The starting design was a 120-residue nanobody modelled against a DUF3168 domain-containing protein from Actinomycetes.

Target sequence: MTALTPAVATAVDALREHFAGKPVEVTPDGAGGAFVIVNDIEVGPSYTPSTTWLGFQVSAAYPSADVYPHYTGKLTRTDGQPHGPAIQQVDWQNRPAMQLSRRSNGWRAGIDNAALKAEKVITWLVTQ

Starting binder sequence: QVQLVETGGGLVQAGGSLRLSCAASGNIGNITAEGWFRQAPGKQRELVAAITIRGRTFYADSVKGRFTISRDNTKGSVYLQMNSLKPEDTAVYYCAAFVILSPYEYTEYWGRGTQVTVSS

The two are predicted to dock like this:
Amino acid sequence: MTALTPAVATAVDALREHFAGKPVEVTPDGAGGAFVIVNDIEVGPSYTPSTTWLGFQVSAAYPSADVYPHYTGKLTRTDGQPHGPAIQQVDWQNRPAMQLSRRSNGWRAGIDNAALKAEKVITWLVTQ
Amino acid sequence: QVQLVETGGGLVQAGGSLRLSCAASGNIGNITAEGWFRQAPGKQRELVAAITIRGRTFYADSVKGRFTISRDNTKGSVYLQMNSLKPEDTAVYYCAAFVILSPYEYTEYWGRGTQVTVSS
């Protein structure tokens, strides 16, 4: 199993620090990157359940590569509306999941990072 | 037409403090996060601090404990309080806003920058 690149290892450390108090699962992807699952993410009353996990892959090309897409557990909107076009029902890492397809137009190293991107994706999800 | 405008830059002696402010000249729309970035001569632009609209904050290791980012929700302004300034903090500081552009994409808007110079 290939070790995490230095940049990916740094990103994982930053994610654990940012999400301190939440369980963070990290699995090497075999190519220098990592699969990350952050548990106990609050998505608020717009969804049932109102908490979920957030999953994503930090590829070996990070920080030059975007962290995209993201995944959560399956959620149902409390307003009865279907999810929008950027949300797809999938299986990911042997889990029933929703894929959140939120690309960063103009992603650049040093401008964004895995933790900030995760927070922006959560913000998008909870404000839909 | 929306523009981000930075204020509060200037010359300060090492150990001093400055407070940067960033305001939009119009409605930016669906902001998810705002931040301060800096670029010193010969270096790449780097994140200094960011704050999401949910209040989660991020800091570069080099500024942790010295700089504080905050947002005034009533004014819609973002601030960077910079304490214990060092000569290595000398740079042009840029405000940025991260915005939901479409169902699939984010983008960012940038200010023109404000010079911060820390003399020893």

Numbering runs sequentially along each chain, without an antibody scheme. The binder's CDR1 and CDR2 loops lay against a helical face that included target His18, Leu116, Glu119, Lys120 and Thr123. CDR3 reached from that face to the target loops carrying Pro85 and Arg102, while framework side chains gathered around target Ile111. All structures and outcomes here are computed predictions, and none was tested experimentally. Each candidate was built on and compared with the best design so far, called the template.

## Candidate 1: positions 50 and 102

Changing alanine 50 to threonine in CDR2 and serine 102 to alanine in CDR3 strongly disfavored predicted binding. Binder Ala50 had rested against target Leu116, and the backbone of Ser102 had hydrogen-bonded to target Arg102. The candidate could not be placed reliably. Branched threonine may have crowded the helix, but neither substitution was tried alone.

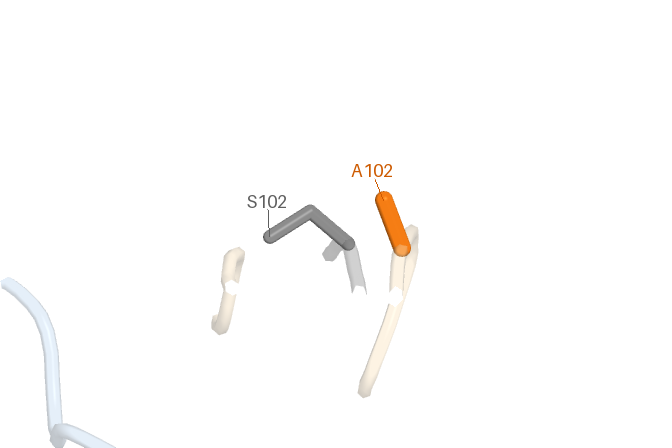
Serine 102 to alanine, laid onto the earlier pose, with the old side chain gray and the new one orange; target residues, blue in close-ups, are too distant to appear here. Throughout, dashed lines are the polar contacts of just the one model drawn; the text follows the consensus of the predictions, so the two can differ.

## Candidate 2: position 103

Introduced into CDR3, proline 103 to glycine was a major setback for predicted binding. The proline had leaned on target Pro85 while its backbone bonded to target Arg102. No dependable binding arrangement emerged with glycine, whose flexibility and missing side chain may have left the loop poorly supported.

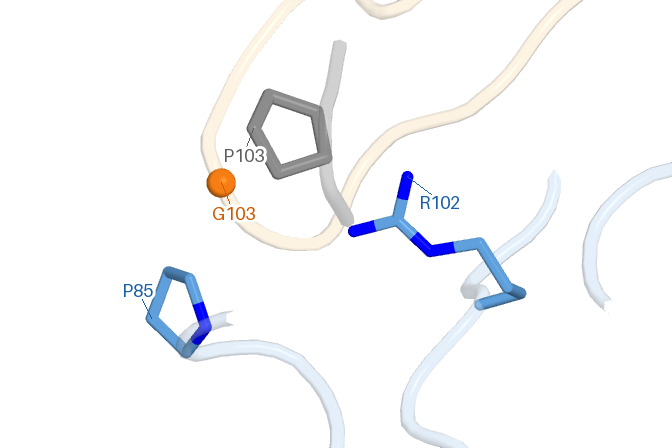
Proline 103 to glycine beside target Pro85 and Arg102.

## Candidate 3: positions 105 and 106

In CDR3, glutamate 105 to aspartate with tyrosine 106 to arginine greatly weakened the modelled interaction. Binder Glu105 had formed a salt bridge with target Arg103, and Tyr106 had nestled among target Arg102, Lys117, Lys120 and Val121. The new pose was uncertain. Arginine was plausibly repelled by these positive surroundings, though shortening the acid may also have mattered.

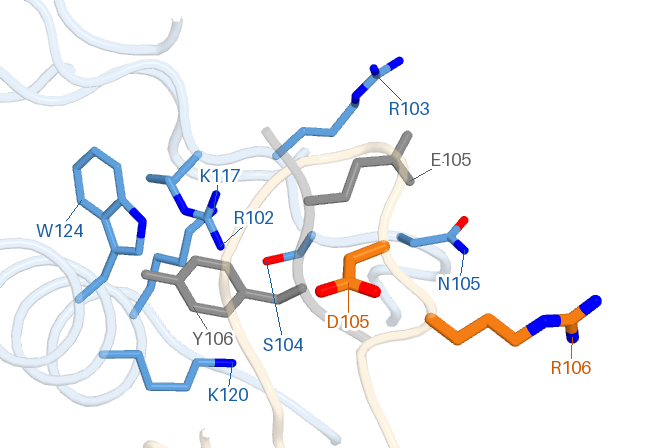
Glutamate 105 to aspartate and tyrosine 106 to arginine, laid onto the earlier pose near target Arg102, Arg103, Lys117 and Lys120.

## Candidate 4: position 32

The threonine 32 to aspartate candidate showed reduced predicted binding. This CDR1 position gave up its contact with target Thr123 and only grazed Gln128. The whole binder shifted, taking framework Phe37 and Arg45 off target Ile111. A charged, water-seeking side chain probably suited this packing site poorly.

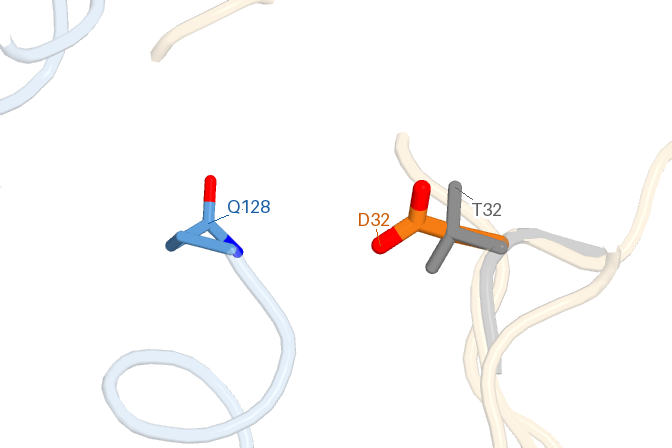
Threonine 32 to aspartate near target Gln128, with the old binder laid onto the new pose.

## Candidate 5: positions 33 and 104

The consequence of alanine 33 to leucine with tyrosine 104 to phenylalanine was stronger predicted binding. In CDR1, leucine kept the contact with target Lys120 and also reached hydrophobic Leu116. In CDR3, phenylalanine lost the hydroxyl's bond to the target Pro85 backbone but still lay against Pro85 and Ala86. Added nonpolar contact may have outweighed losses elsewhere, including binder Ala50 leaving target Leu116. Both substitutions entered the template.

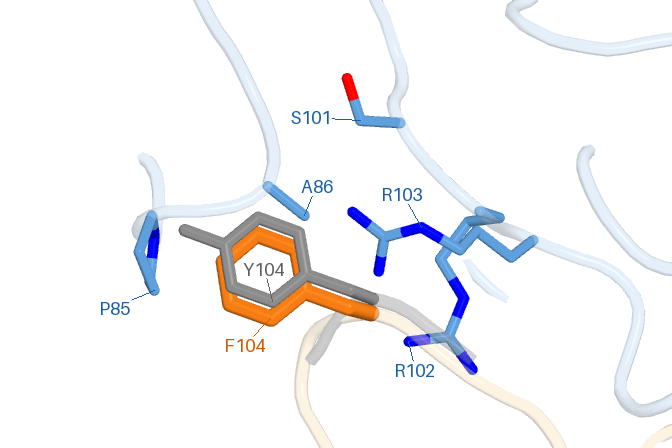
Tyrosine 104 to phenylalanine beside target Pro85, Ala86 and Arg103.

## Candidate 6: positions 52 and 104

Against the template, threonine 52 to arginine with phenylalanine 104 to glutamine was computed to be negative for binding. Binder Thr52 had touched target Glu119, whereas arginine bonded to target Trp124 and Thr127 in a shifted pose. Glutamine left target Pro85 and Ala86 for Ser101. The new hydrogen bonds apparently did not repay the packing lost here, in CDR1 and in the framework.

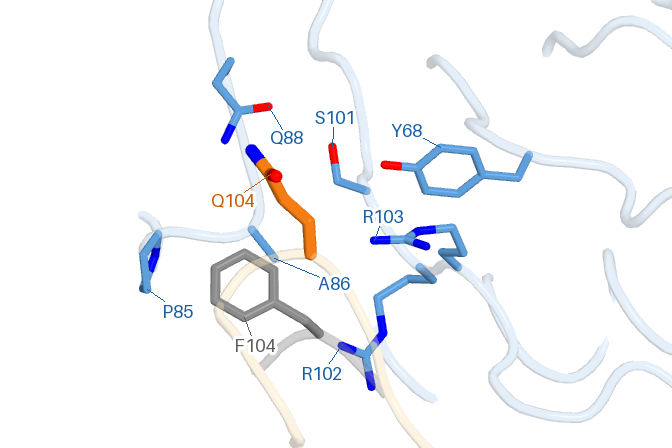
Phenylalanine 104 to glutamine among target Pro85, Ala86, Ser101 and Arg103.

## Candidate 7: position 54

Arginine 54 to lysine, within CDR2, disfavored predicted binding. Arginine had loosely brushed a target patch including Glu42, Glu119, Thr123 and Val126, while lysine skimmed only Val126. Binder Asp61 also came near the like-charged target Glu17. Such marginal changes did not clearly explain the result.

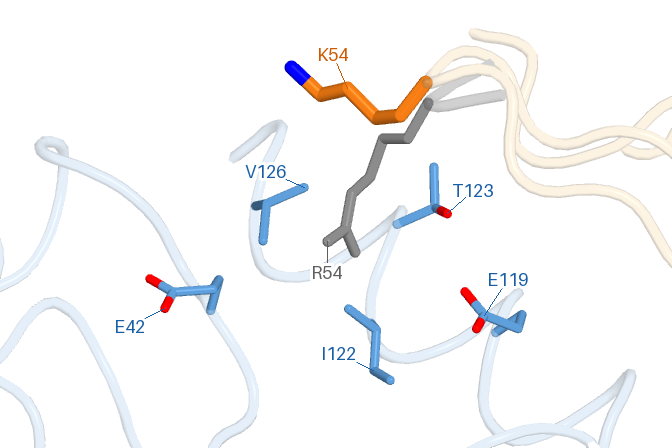
Arginine 54 to lysine near target Glu42, Glu119, Thr123 and Val126.

## Candidate 8: positions 56 and 104

Introduced together, arginine 56 to leucine and phenylalanine 104 to tyrosine were a setback for predicted binding. In CDR2, Arg56 had hydrogen-bonded to target His18 and formed a salt bridge with target Glu119, and leucine could do neither. Tyrosine regained its bond to the target Pro85 backbone. Losing the charge pair was a likely cost, although the tyrosine's share remained unknown.

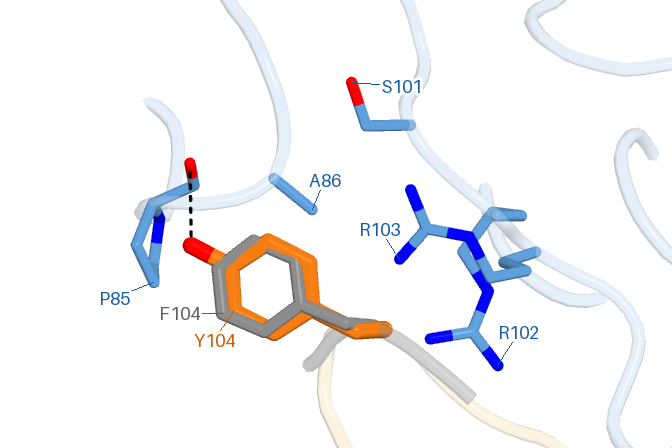
Phenylalanine 104 to tyrosine beside target Pro85, Ala86 and Arg103.

## Candidate 9: positions 32 and 33

Threonine 32 to isoleucine with leucine 33 to arginine severely weakened the modelled interaction. Binder Thr32 had met target Thr123, and Leu33 had covered target Leu116 and Lys120. No trustworthy pose remained. Placing a positive charge against a leucine and a lysine was a plausible cause, but the bulkier isoleucine could not be excluded.

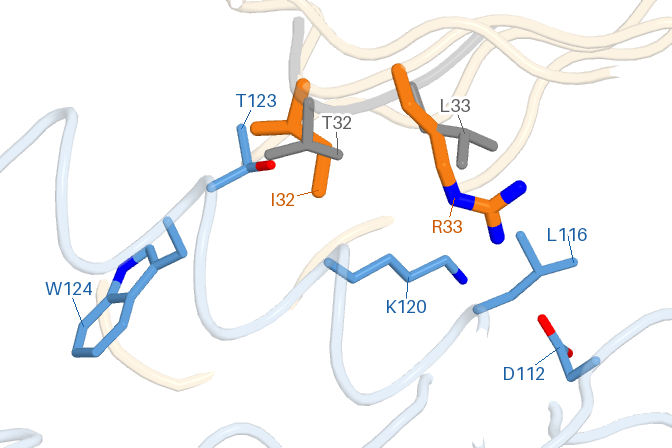
Threonine 32 to isoleucine and leucine 33 to arginine near target Leu116, Lys120 and Thr123.

## Candidate 10: positions 100 and 104

The candidate carrying isoleucine 100 to leucine and phenylalanine 104 to methionine showed sharply reduced predicted binding. Leucine still met target Trp124. Methionine kept target Ala86 but lost Pro85 and the backbone pairing with Arg103, while binder Ser102 and Glu105 lost their bonds to target Arg102. A flexible chain may have braced CDR3 less well than a flat ring.

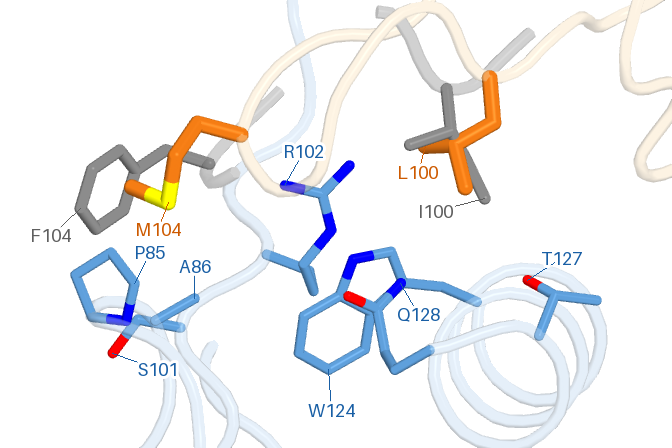
Isoleucine 100 to leucine and phenylalanine 104 to methionine with target Pro85, Ala86, Arg102 and Trp124.

## Candidate 11: positions 31 and 103

Isoleucine 31 to leucine with proline 103 to aspartate resulted in stronger predicted binding. Position 31 in CDR1, previously without a steady partner, just reached target Thr123. Aspartate preserved proline's contacts with target Pro85 and Arg102, so the ring was dispensable, and its charge may have suited that arginine. Binder Arg54 and Arg56 gained contacts with target Glu42 and Phe19 respectively, while binder Glu105 lost its salt bridge. Both substitutions were carried forward, their separate effects unresolved.

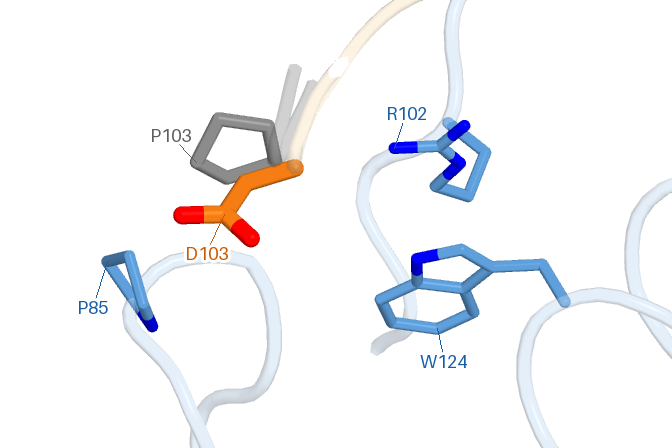
Proline 103 to aspartate near target Pro85, Arg102 and Trp124.

## Candidate 12: position 104

Compared with the template, phenylalanine 104 to leucine came out negative for computed binding. Like methionine, leucine held target Ala86 but lost Pro85 and the backbone bond with Arg103. This isolated substitution suggested that hydrophobicity alone was insufficient, and that the ring's shape helped align the two backbones.

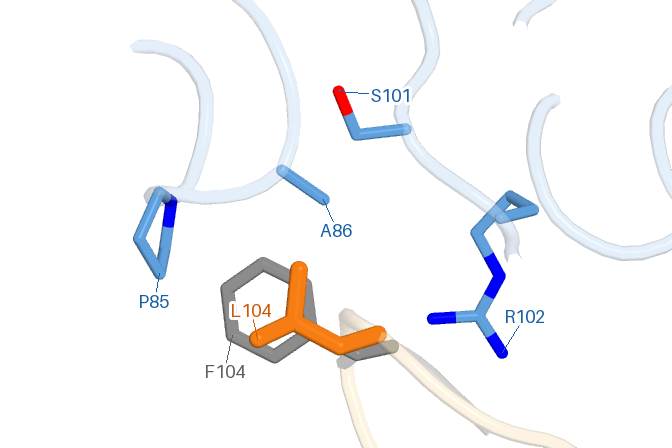
Phenylalanine 104 to leucine beside target Pro85 and Ala86.

## Candidate 13: positions 104 and 108

Within CDR3, phenylalanine 104 to tryptophan with glutamate 108 to lysine heavily disfavored predicted binding. Tryptophan retained phenylalanine's contacts. The charge reversal broke a salt bridge with target Arg108, although lysine found another with target Asp112 and bonded to the nearby target backbone. CDR2 lost its contacts with target Glu42 and Phe19. Either the reversed charge or the larger ring could have been responsible.

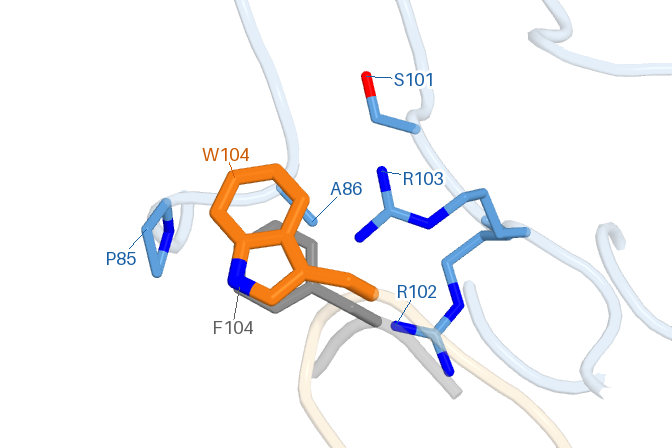
Phenylalanine 104 to tryptophan beside target Pro85, Ala86 and Arg103.

## Candidate 14: positions 98 and 106

Brought into CDR3, phenylalanine 98 to glycine and tyrosine 106 to leucine were a large setback for predicted binding. Both rings had pressed against target Lys120, and the tyrosine had hydrogen-bonded to target Arg102 and the helix backbone. The candidate found no convincing placement, probably because aromatic surface and polar anchoring were removed at once.

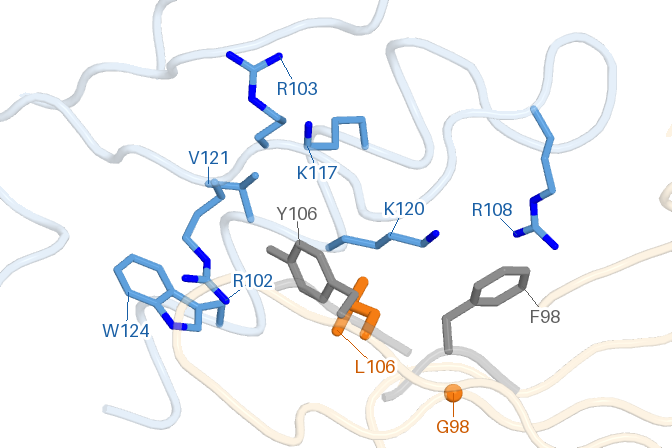
Phenylalanine 98 to glycine and tyrosine 106 to leucine around target Arg102, Lys120, Val121 and Trp124.

## Candidate 15: position 58

Phenylalanine 58 to valine strengthened the modelled interaction. The smaller CDR2 side chain kept target His18 and Leu116 while releasing Ala115, and binder Leu47 and Arg56 also shed contacts. These losses did not explain the gain, though valine may have fitted more easily against the helices. The substitution joined the template.

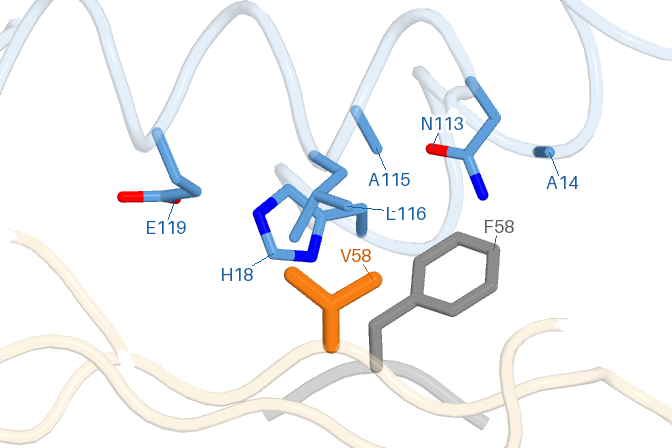
Phenylalanine 58 to valine near target His18, Ala115 and Leu116.

## Candidate 16: positions 57 and 100

The candidate with threonine 57 to leucine and isoleucine 100 to serine showed essentially unchanged predicted binding. Position 57 in CDR2 lost its backbone bond to target His18, while serine in CDR3 exchanged packing against target Trp124 for a hydrogen bond to target Arg102. Gains and losses may have cancelled, and the template was kept.

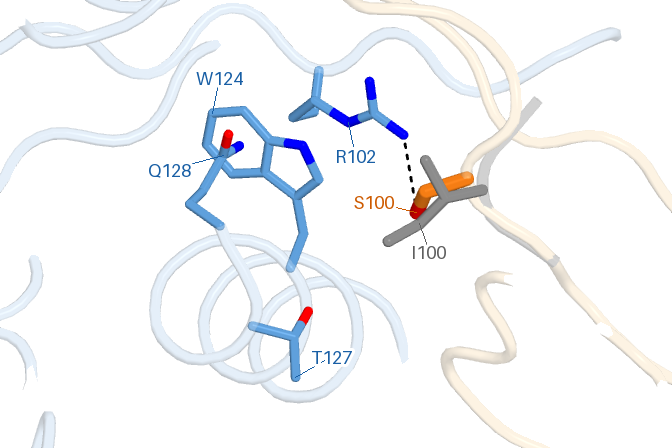
Isoleucine 100 to serine near target Arg102 and Trp124.

## Candidate 17: positions 54 and 102

The consequence of arginine 54 to phenylalanine with serine 102 to asparagine was improved predicted binding. Arginine had bonded to the target Glu42 backbone and touched Val126, whereas phenylalanine spread across target Thr123, Val126 and Thr127. Asparagine kept the backbone bond to target Arg102. A ring plausibly suited that methyl-rich patch, but neither substitution was isolated. Both were retained.

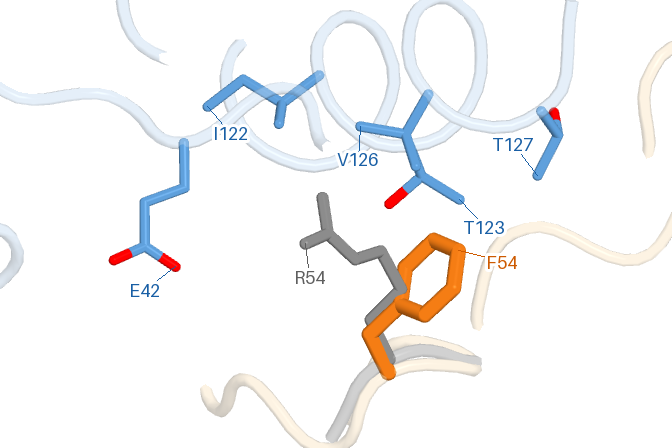
Arginine 54 to phenylalanine with target Glu42, Thr123, Val126 and Thr127.

## The resulting design and the target's preferences

Candidate 17 was the best overall, with a confidently modelled interface and far better predicted binding than the start. Its substituted residues were Leu31, Leu33, Phe54, Val58, Asn102, Asp103 and Phe104.

Final binder sequence: QVQLVETGGGLVQAGGSLRLSCAASGNIGNLTLEGWFRQAPGKQRELVAAITIFGRTVYADSVKGRFTISRDNTKGSVYLQMNSLKPEDTAVYYCAAFVILNDFEYTEYWGRGTQVTVSS

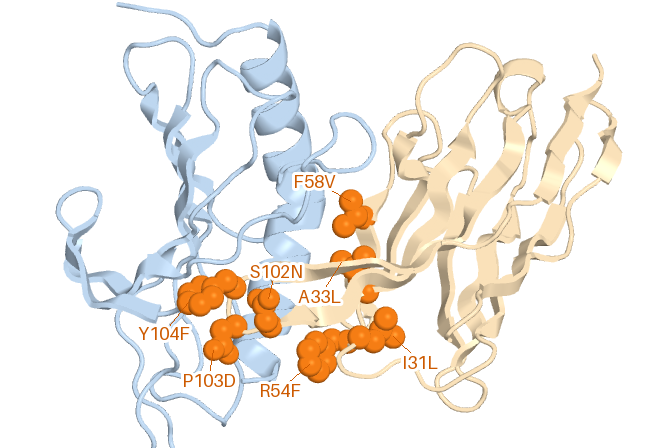
The whole final complex, with the target pale blue, the binder pale orange and side chains that differ from the start as orange spheres.

Along the target's helices, the predictions favored nonpolar side chains of suitable size: binder Leu33 against target Leu116 and Lys120, compact Val58 against target His18 and Leu116, and Phe54 over target Val126. Binder Arg56 supplied a positive partner for target Glu119, while framework Phe37, Arg45 and Trp110 enclosed target Ile111.

In CDR3, they favored keeping aromatic Phe98 and Tyr106 against target Lys120, Phe104 against target Pro85 and Ala86, and backbone bonds to target Arg102 and Arg103. Acidic binder residues at 103 and 108 were compatible with this basic region, and position 100 appeared able to accept a small polar residue.

The predictions argued directly against aspartate at binder position 32, lysine at 54, glycine at 103 and leucine at 104. New positive charges at 33, 52, 106 or 108 also accompanied weaker predicted binding, though always alongside a second substitution. Overall, they favored refining the fit while preserving the original pose and the backbone pairing of CDR3.